# Notebook: fitting a three-helix minibinder to a putative transposase helix-turn-helix domain

The target was a bacterial protein annotated as a putative transposase helix-turn-helix domain, a fold that commonly binds DNA. The sequence used may be one domain of it.

Target sequence: MIRAKKVRLRPTEEQEKQLWQSAGTARWIFNWTLKMQEMNHRFSGKFIANNNLRKHITKMKKRPKYAWLNHVSNNIAKQAVKDACDVYKKWFDGQKSFKG

The binder was a 71-residue minibinder of three helices.

Starting design: DNRDDNVDDAQYLVKLMSKGIKDAIKDGNYKRAKKLLRVRKKFIASFKRKIKNGEDFDPFDLFDDLDSLLD

Predicted structure:
């Protein structure tokens, strides 16, 4: 049977659900990281190193409240943290000084 | 248990606030240090009250309610 168009293979309902959950989790990690950078800036005017935030998330994954974070791969979580830090870093560098 | 995790999250925020207080004192910004001390005090009191009352809450959201005191 010939199809004229390359038919995209739809993921199963389970795969589609997992993709939605992973994106939501990655977005949560991104927003959490950005919030921590903003809060730390309000407290001390300083930037939190990417590695320190990743270590904290690793500890959070071991706790019942945050066990759902394990639904994303470590690589996805690390990228979400890095992306948030990069966004905040650009804002931070563009400001040169933060309102105290 | 969420209570233990909430305590750990709250302790992390208190650590950040305390570092900010120390830095403000080192920089001679005593007005900011006083503001941070008051925010930290209110955060700890609110957190303890929610634990005592068995309320389910996110310590990071609790801090958002107090952030305006730093303006």
């Amino acid at each position: 049977m010939i199809r004229a168009k390359k038919v995209r293979l739809r993921p199963t309902e389970e795969q589609e659900k997992q993709l939605w959950q992973s994106a939501g989790t990655a977005r949560w990690i991104f927003n959490w990281t950005l919030k921590m950078q903003e809060m730390n800036h309000r407290f001390s005017g300083k930037f939190i190193a990417n590695n320190n935030l990743r270590k904290h998330i690793t500890k959070m994954k071991k706790r019942p409240k945050y066990a759902w974070l394990n639904h994303v791969s470590n690589n996805i979580a690390k990228q979400a943290v890095k992306d948030a830090c990069d966004v905040y870093k650009k804002w931070f560098d563009g400001q040169k000084s933060f309102k105290g | 248990d969420n209570r233990d995790d909430n305590v750990d999250d709250a302790q992390y925020l208190v650590k950040l606030m305390s570092k900010g207080i120390k830095d403000a004192i080192k920089d001679g910004n005593y007005k900011r240090a006083k503001k941070l001390l008051r925010v930290r005090k209110k955060f700890i009191a609110s957190f303890k009250r929610k634990i005592k009352n068995g309320e389910d809450f996110d310590p990071f959201d609790l801090f958002d309610d107090l952030d305006s005191l730093l303006d």

All structures and outcomes here were computed, not measured: each variant was judged from its predicted complex with the target, and whether any of them really binds is unknown.

The region of the target under study offers two kinds of surface. One is greasy and aromatic, with Trp32, Met36, Met39, Phe43 and Leu53. The other is basic, with Lys35, Arg42, Lys46, Lys59, Arg63 and Lys65. The starting design had no reliable predicted placement against it, so its contacts could not be read. Each variant below was built on the best design so far and compared with it.

## 1. Tyr12Leu/Gly20Glu/Arg32His

This variant changed Tyr12 and Gly20 in the binder's helix 1 and Arg32 in helix 2. The mutations were predicted to be tolerated, with no real change in either direction, and the starting design remained the best design so far. Leucine keeps position 12 nonpolar but gives up the aromatic ring and its hydroxyl. Neither version had a dependable pose, so no contact explains the result.

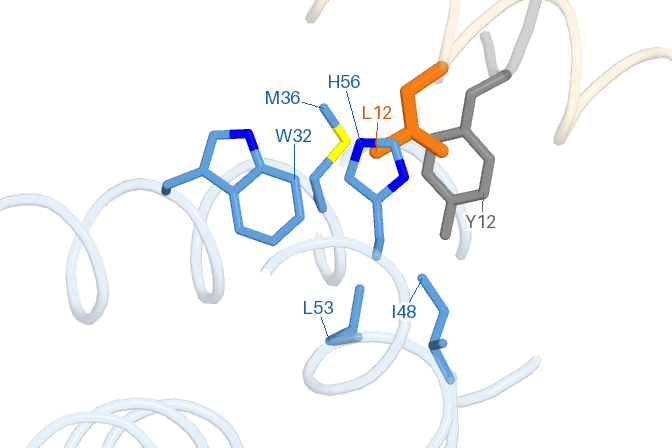
Close-up of Tyr12Leu, with the old side chain in gray, the new one in orange and the target's Trp32, Met36, Ile48, Leu53 and His56 in blue. The close-ups each come from a single predicted structure, whose polar contacts are dashed; the text goes by what most predictions agree on, which may be fewer bonds.

## 2. Tyr12Leu/Met17Lys

Tyr12Leu returned, now joined by Met17Lys, also in helix 1. The calculation disfavored the pair, and it was dropped. Tyr12Leu had just been tolerated in other company, so suspicion falls on Lys17, which puts a charge where a greasy side chain had been. That remains an inference, since neither mutation was tried alone and the pose was still unclear.

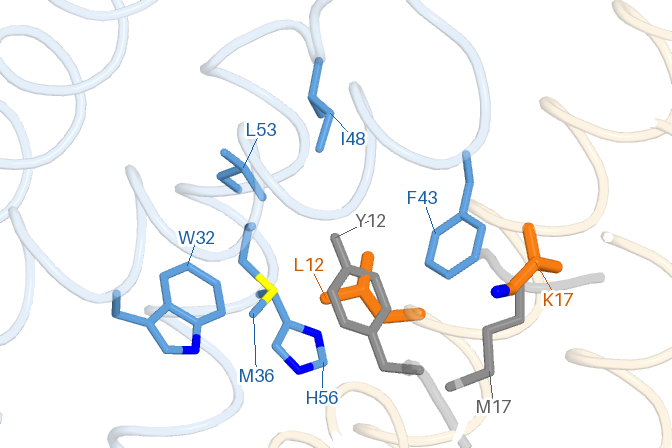
Close-up of Tyr12Leu and Met17Lys, with the target's Trp32, Met36, Phe43, Ile48, Leu53 and His56.

## 3. Asn2Asp/Asp23Glu

Asn2 lies in the loop at the start of the binder, and Asp23 lies in helix 1. Changing both left the prediction essentially where it was, and the best design so far did not change. Asp23Glu keeps the negative charge and only lengthens the side chain, which may be why it was tolerated. No contacts could be assigned with confidence.

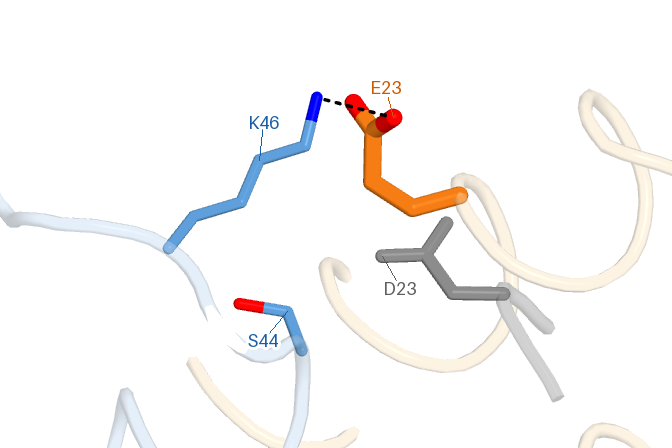
Close-up of Asp23Glu, with the target's Ser44 and Lys46.

## 4. Tyr12Asn/Leu13Asn

Two neighbors in helix 1 both became asparagine. The variant was predicted to impair binding and was not kept. An aromatic and an aliphatic side chain had been exchanged for small polar ones, which would weaken any greasy contact made there. Which of the two mattered more cannot be said, and no trustworthy pose was available to help.

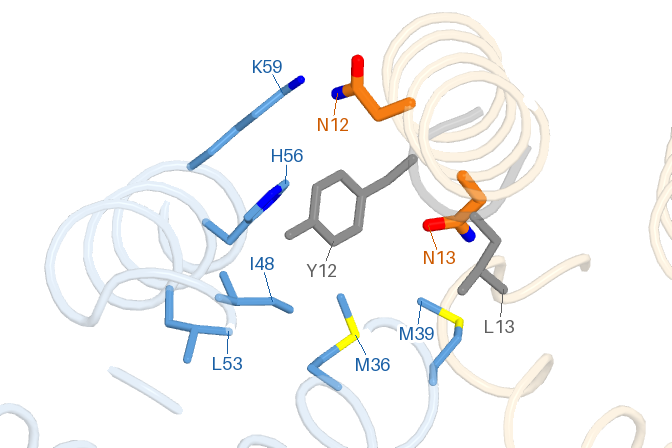
Close-up of Tyr12Asn and Leu13Asn, with the target's Met36, Met39, Ile48, Leu53, His56 and Lys59.

## 5. Tyr12Asp/Leu70Val

Here Tyr12 in helix 1 became an acid, while Leu70 in helix 3 was trimmed to valine. The predicted effect was negative, so the starting design stayed in place. Aspartate is a poor replacement for an aromatic ring next to nonpolar side chains, though the shorter Val70 may have contributed. Again, the pose was too uncertain to settle it.

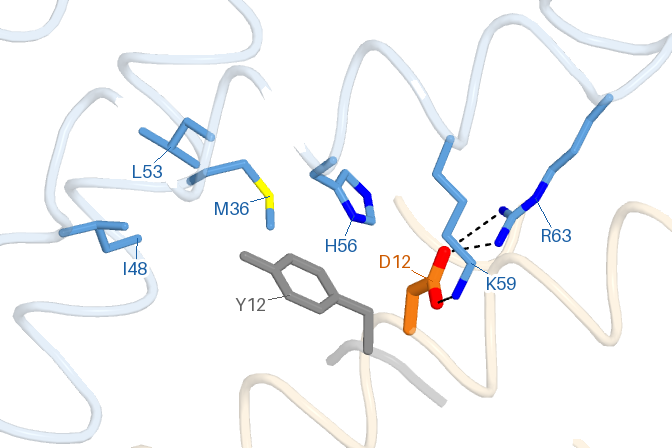
Close-up of Tyr12Asp, with the target's Met36, Ile48, Leu53, His56, Lys59 and Arg63.

## 6. Leu16Glu/Arg32Trp/Asp61Gly

This variant touched all three helices: Leu16 in helix 1, Arg32 in helix 2 and Asp61 in helix 3. Binding was predicted to suffer, and the variant was set aside. One greasy side chain gained a charge, one basic side chain lost its own, and glycine, which loosens helices, entered helix 3. With no readable interface, the blame cannot be divided.

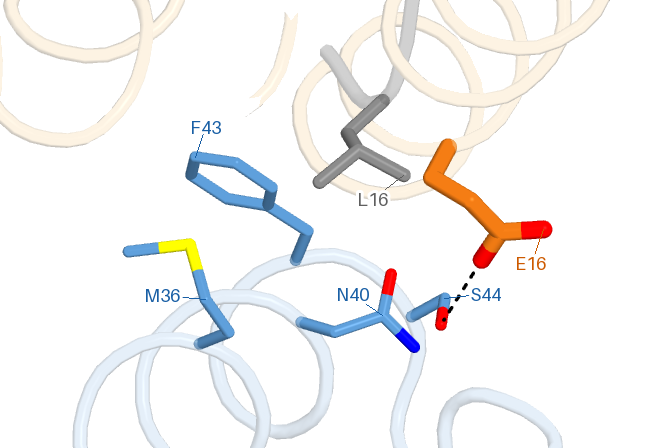
Close-up of Leu16Glu, with the target's Met36, Asn40, Phe43 and Ser44.

## 7. Asn6Glu/Tyr12Phe

Both mutations fell in helix 1. The pair was predicted to improve binding and became the best design so far. The model now gave a readable interface, in which Phe12 lay against the target's His56, while Glu6 had no lasting contact. Phenylalanine keeps the ring of tyrosine but drops its polar hydroxyl, which probably suits this spot. Glu6 may have helped too, as the two were not separated.

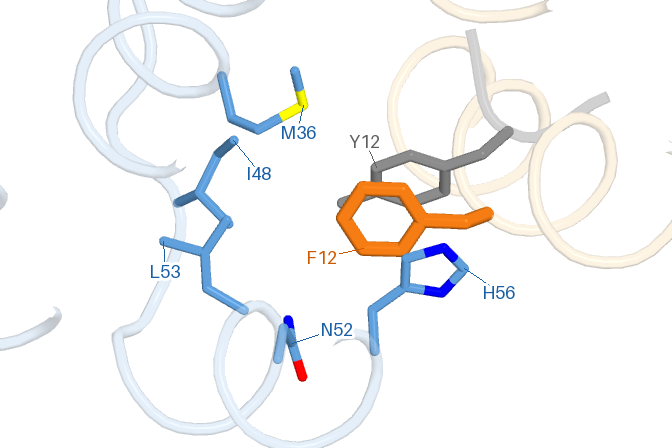
Close-up of Tyr12Phe, with the target's Met36, Ile48, Asn52, Leu53 and His56.

## 8. Asp5Asn/Phe12Glu/Asp27Gln

Three helix 1 positions changed. The variant was strongly disfavored by the calculation and was rejected. In the best design so far, Asp5 paired with the target's Arg63 through its charge and also hydrogen-bonded to it through its backbone, Phe12 touched His56, and Asp27 formed a salt bridge with Lys46. The variant had no dependable pose. Two acids facing basic residues and one aromatic contact were removed together, a likely but undivided cause.

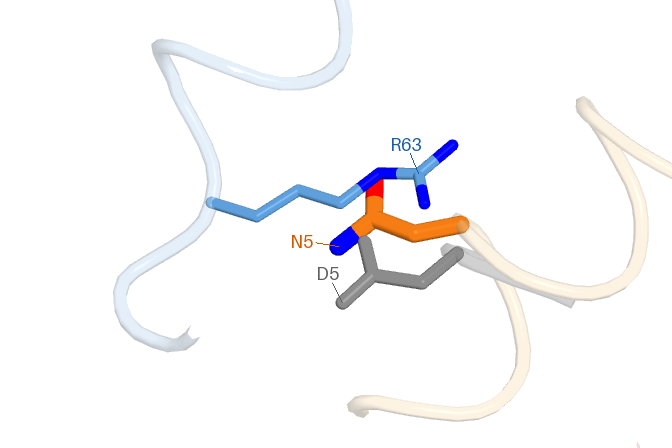
Close-up of Asp5Asn laid onto the earlier design's pose, with the target's Arg63.

## 9. Asp9Glu/Phe63Met

Asp9 in helix 1 was lengthened by one carbon, and Phe63 in helix 3 became methionine. The result was predicted to be worse, so neither was carried forward. Asp9 had hydrogen-bonded to the target's His56 and formed a salt bridge with Arg63; Glu9 made only glancing contact with His56, Met60 and Tyr66. Met63 still covered Met39 and Phe43. Glu6 did gain a salt bridge with Lys65, but Arg32 lost its hydrogen bond to the backbone of Phe43. The longer acid apparently fitted less well here.

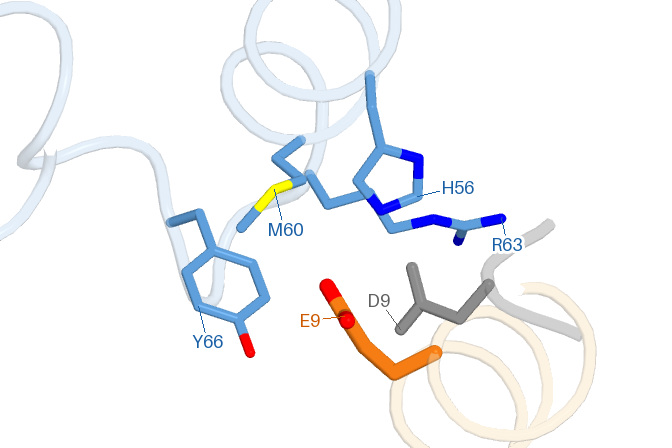
Close-up of Asp9Glu, with the target's His56, Met60, Arg63 and Tyr66.

## 10. Arg32Glu/Leu36Phe/Asp64Glu

Arg32 and Leu36 sit in helix 2, and Asp64 sits in helix 3. Together, these mutations were predicted to be severely damaging, and the best design so far was retained. Before the change, the Arg32 side chain hydrogen-bonded to the backbone of the target's Arg42 and Phe43, Leu36 rested on Phe43, and Asp64 paired with Lys35 while touching Met39. The variant lost its reliable pose. Reversing the charge at position 32, close to a basic residue, is one plausible reason among three changes.

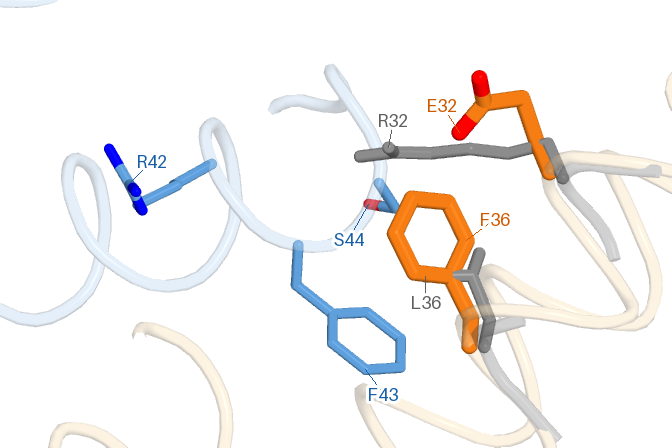
Close-up of Leu36Phe and Arg32Glu laid onto the earlier design's pose, with the target's Arg42, Phe43 and Ser44.

## 11. Asp4Glu/Asp9Asn/Lys50Arg

Two helix 1 acids and a helix 2 lysine were altered. The calculation disfavored the combination, and it was discarded. Asp4 and Lys50 had made no lasting contact with the target, whereas Asp9 held His56 and Arg63. Asn9 is nearly the same size as aspartate but uncharged, so it could no longer form the salt bridge. That loss may have counted, but the variant had no clear pose to confirm it.

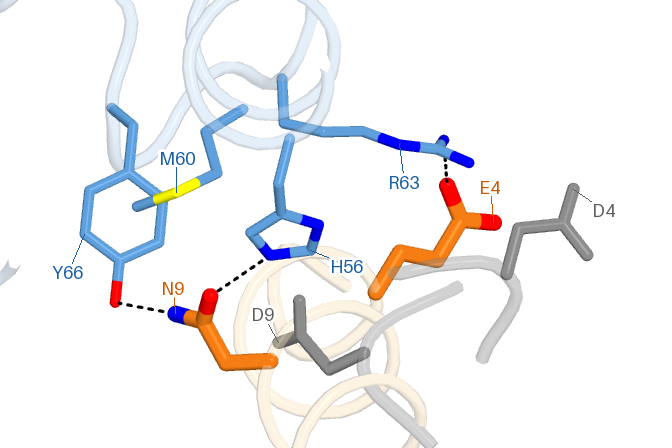
Close-up of Asp9Asn and Asp4Glu, with the target's His56, Met60, Arg63 and Tyr66.

## 12. Asp1Asn/Asp4Glu/Gln11Lys

Asp1 sits in the leading loop; Asp4 and Gln11 sit in helix 1. This variant was predicted to be advantageous and became the best design so far. The contacts do not explain why. None of the three positions had a lasting contact with the target before or after, and the one listed difference was a loss, that of Leu70 against Phe43. The gain belongs to the set.

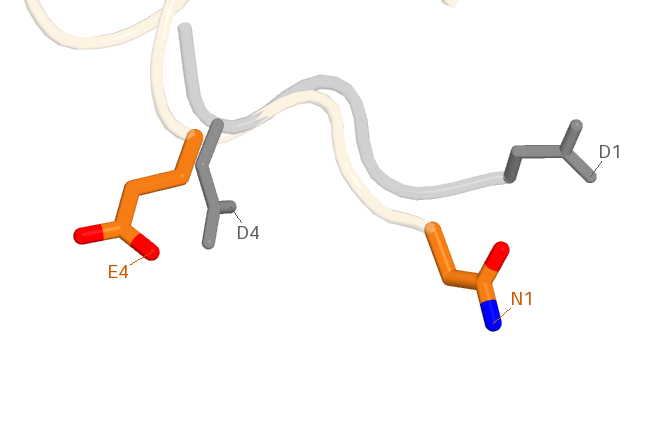
Close-up of Asp1Asn and Asp4Glu, with no target residue close enough to be drawn.

## 13. Asp9His/Asp23Asn

Both mutations removed an acid from helix 1. The predicted effect was strongly negative, and the previous design was kept. Asp9 had bonded to the target's His56 and Arg63, and Asp23 had lain against Lys46. After the change, no reliable placement remained. Losing two negative charges beside a basic surface is the simplest explanation, although the two losses were not tested separately.

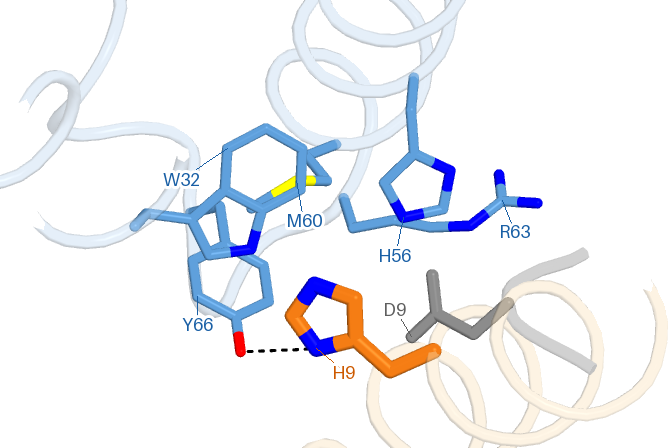
Close-up of Asp9His, with the target's Trp32, His56, Met60, Arg63 and Tyr66.

## 14. Asp9Glu/Phe60Leu/Asp67Glu

Asp9Glu was tried again, now with two helix 3 mutations. The variant was predicted to impair binding badly and went no further. Phe60 had covered the target's Trp32 and Met36, and Asp67 had formed a salt bridge with Arg42. Both acid changes kept their charge, so charge alone cannot account for the fall; Leu60, lacking an aromatic ring, may have covered less of Trp32. The lost pose leaves this open.

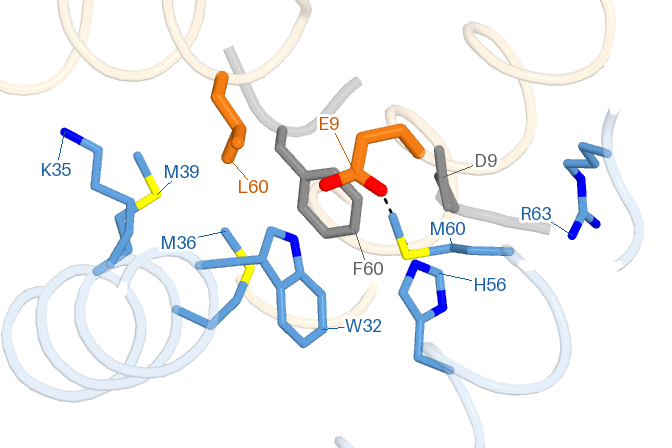
Close-up of Phe60Leu and Asp9Glu, with the target's Trp32, Lys35, Met36, Met39, His56, Met60 and Arg63.

## 15. Met17Ile/Phe57Met/Asp58Thr

Met17 is in helix 1; Phe57 and Asp58 are in the loop before helix 3. The calculation favored this variant, which became the best design so far. Ile17 kept the contact with the target's Phe43, Met57 came lightly against Lys65, and Thr58 still grazed Tyr66. The pose also shifted. Glu6 gained a salt bridge with Lys65, and Phe12 and Leu13 reached Met36, while Val39 lost Phe43 and Phe60 lost Met36. The shift probably mattered more than any one swap, but that was not isolated.

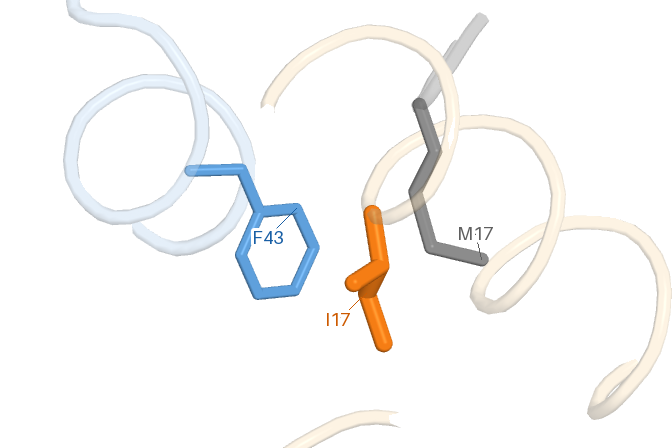
Close-up of Met17Ile, with the target's Phe43.

## 16. Asp23Ser/Arg32Lys/Leu36Phe

One helix 1 and two helix 2 positions changed. Binding was predicted to be weaker, and the mutations were not adopted. Asp23 had formed a salt bridge with the target's Lys46; Ser23, being uncharged, only brushed Ser44. Lys32 kept a positive charge but lost Arg32's hydrogen bonds to the backbone of Arg42 and Phe43. Phe36 still covered Phe43, as Leu36 had. The lost polar contacts are the likelier cause.

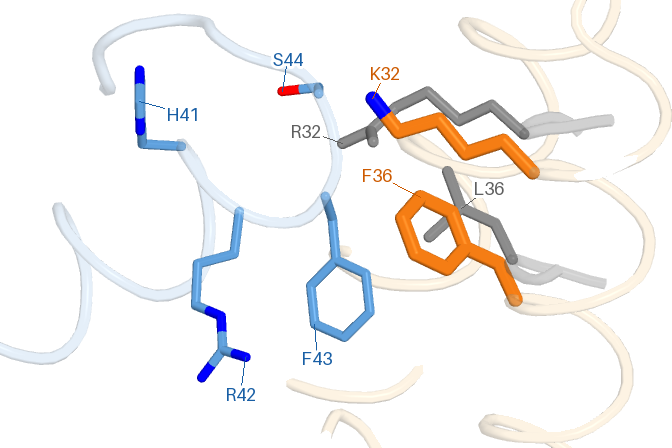
Close-up of Leu36Phe and Arg32Lys, with the target's His41, Arg42, Phe43 and Ser44.

## 17. Leu66Thr/Leu70Pro

Both mutations were in helix 3. The variant was predicted to be far worse, and the best design so far stood. Leu66 had rested on the target's Met39 and Phe43, and Leu70 on Arg42 and Phe43; afterward, no dependable pose was left. Threonine is smaller and more polar than leucine, and proline tends to break helices, so either could have done harm.

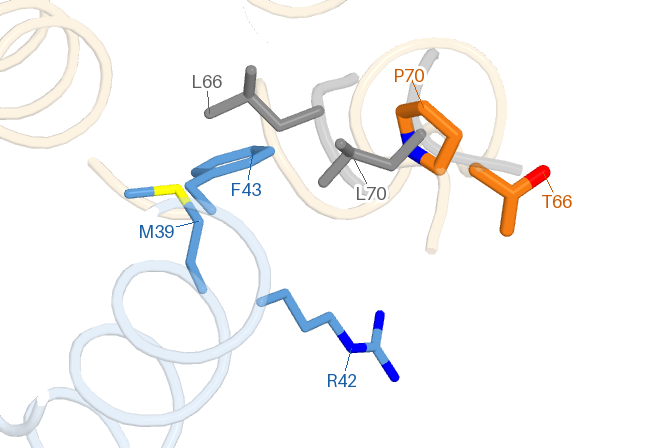
Close-up of Leu70Pro and Leu66Thr, with the target's Met39, Arg42 and Phe43.

## 18. Asp9Asn/Ile25Leu

Asp9Asn came back, this time with Ile25Leu, also in helix 1. The pair was predicted to improve binding and was carried forward. Asn9 gave up the salt bridge with the target's Arg63 but hydrogen-bonded to both His56 and Tyr66. Glu4 gained a salt bridge with Arg63, which may have made up for the lost charge. Residue 25 had no lasting contact either way. Asn9 had failed earlier in a different background, so its value seems to depend on its surroundings.

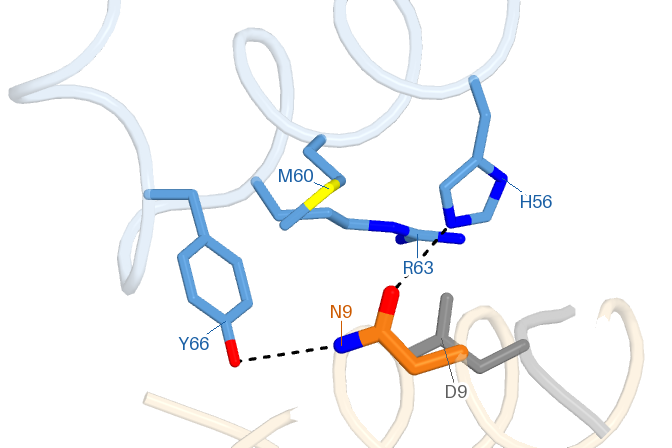
Close-up of Asp9Asn, with the target's His56, Met60, Arg63 and Tyr66.

## 19. Asp27Asn/Arg40Lys

Asp27 in helix 1 and Arg40 in helix 2 were each replaced by a close relative. The outcome was neutral: the mutations were predicted to be tolerated, and the best design so far was unchanged. Neither position had a lasting contact with the target before or after, which fits the lack of effect.

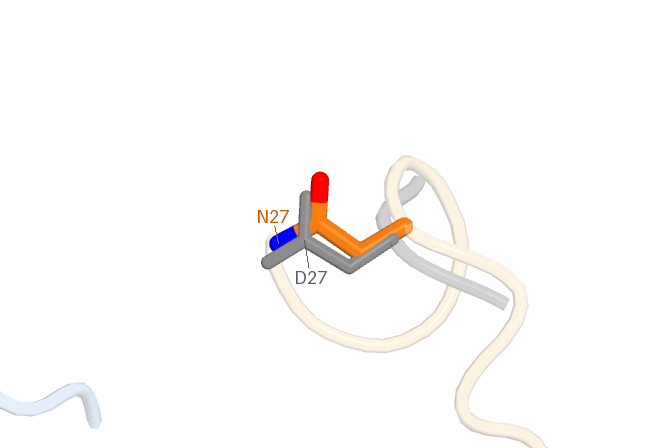
Close-up of Asp27Asn, with no target residue close enough to be drawn.

## The design that came out ahead

The overall best was the Asp9Asn/Ile25Leu variant, which carried all the mutations kept before it. It was predicted to be far better than the starting design, with a confident modelled interface.

Final design: NNREDEVDNAKFLVKLISKGIKDALKDGNYKRAKKLLRVRKKFIASFKRKIKNGEDMTPFDLFDDLDSLLD

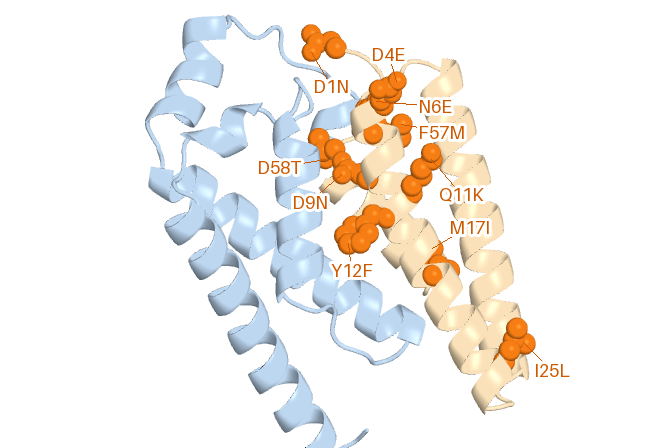
The whole final complex, with the target in pale blue, the binder in pale orange and the side chains that differ from the start as orange spheres.

## What this target wants from a binder

The predictions favor a greasy core ringed by acids. In the core, Phe12 meets the target's Trp32, Met36, Leu53 and His56. Phenylalanine was the only replacement there to appear in an improved variant; leucine gave mixed results, and asparagine, aspartate and glutamate all appeared in variants that lost ground. Phe60 and Phe63 cover Trp32 and its neighbors, and the variants that replaced them fell, though always alongside Asp9Glu. Leu16, Ile17, Leu36, Leu66 and Leu70 gather around Phe43. Nonpolar side chains are the safer choice at these positions, and proline at 70 looks risky.

Around the core, the target's lysines and arginines call for negative charge. Glu4, Asp5, Glu6, Asp8, Asp23, Asp56, Asp67 and Asp71 all form salt bridges or close contacts with them in the final model. At position 23, glutamate was tolerated, while variants with asparagine or serine did worse. Position 9 is subtler: glutamate and histidine appeared only in losing variants, and asparagine lost once and won once, so its neighbors must be considered too.

Arg32 is the useful exception to the acidic rule, because its side chain reaches the backbone of Arg42 and Phe43. Histidine was tolerated there before any pose was clear, but variants with tryptophan, glutamate or lysine all fell. Most of these lessons come from mutations made together, so they are best taken as predicted preferences and tested one at a time.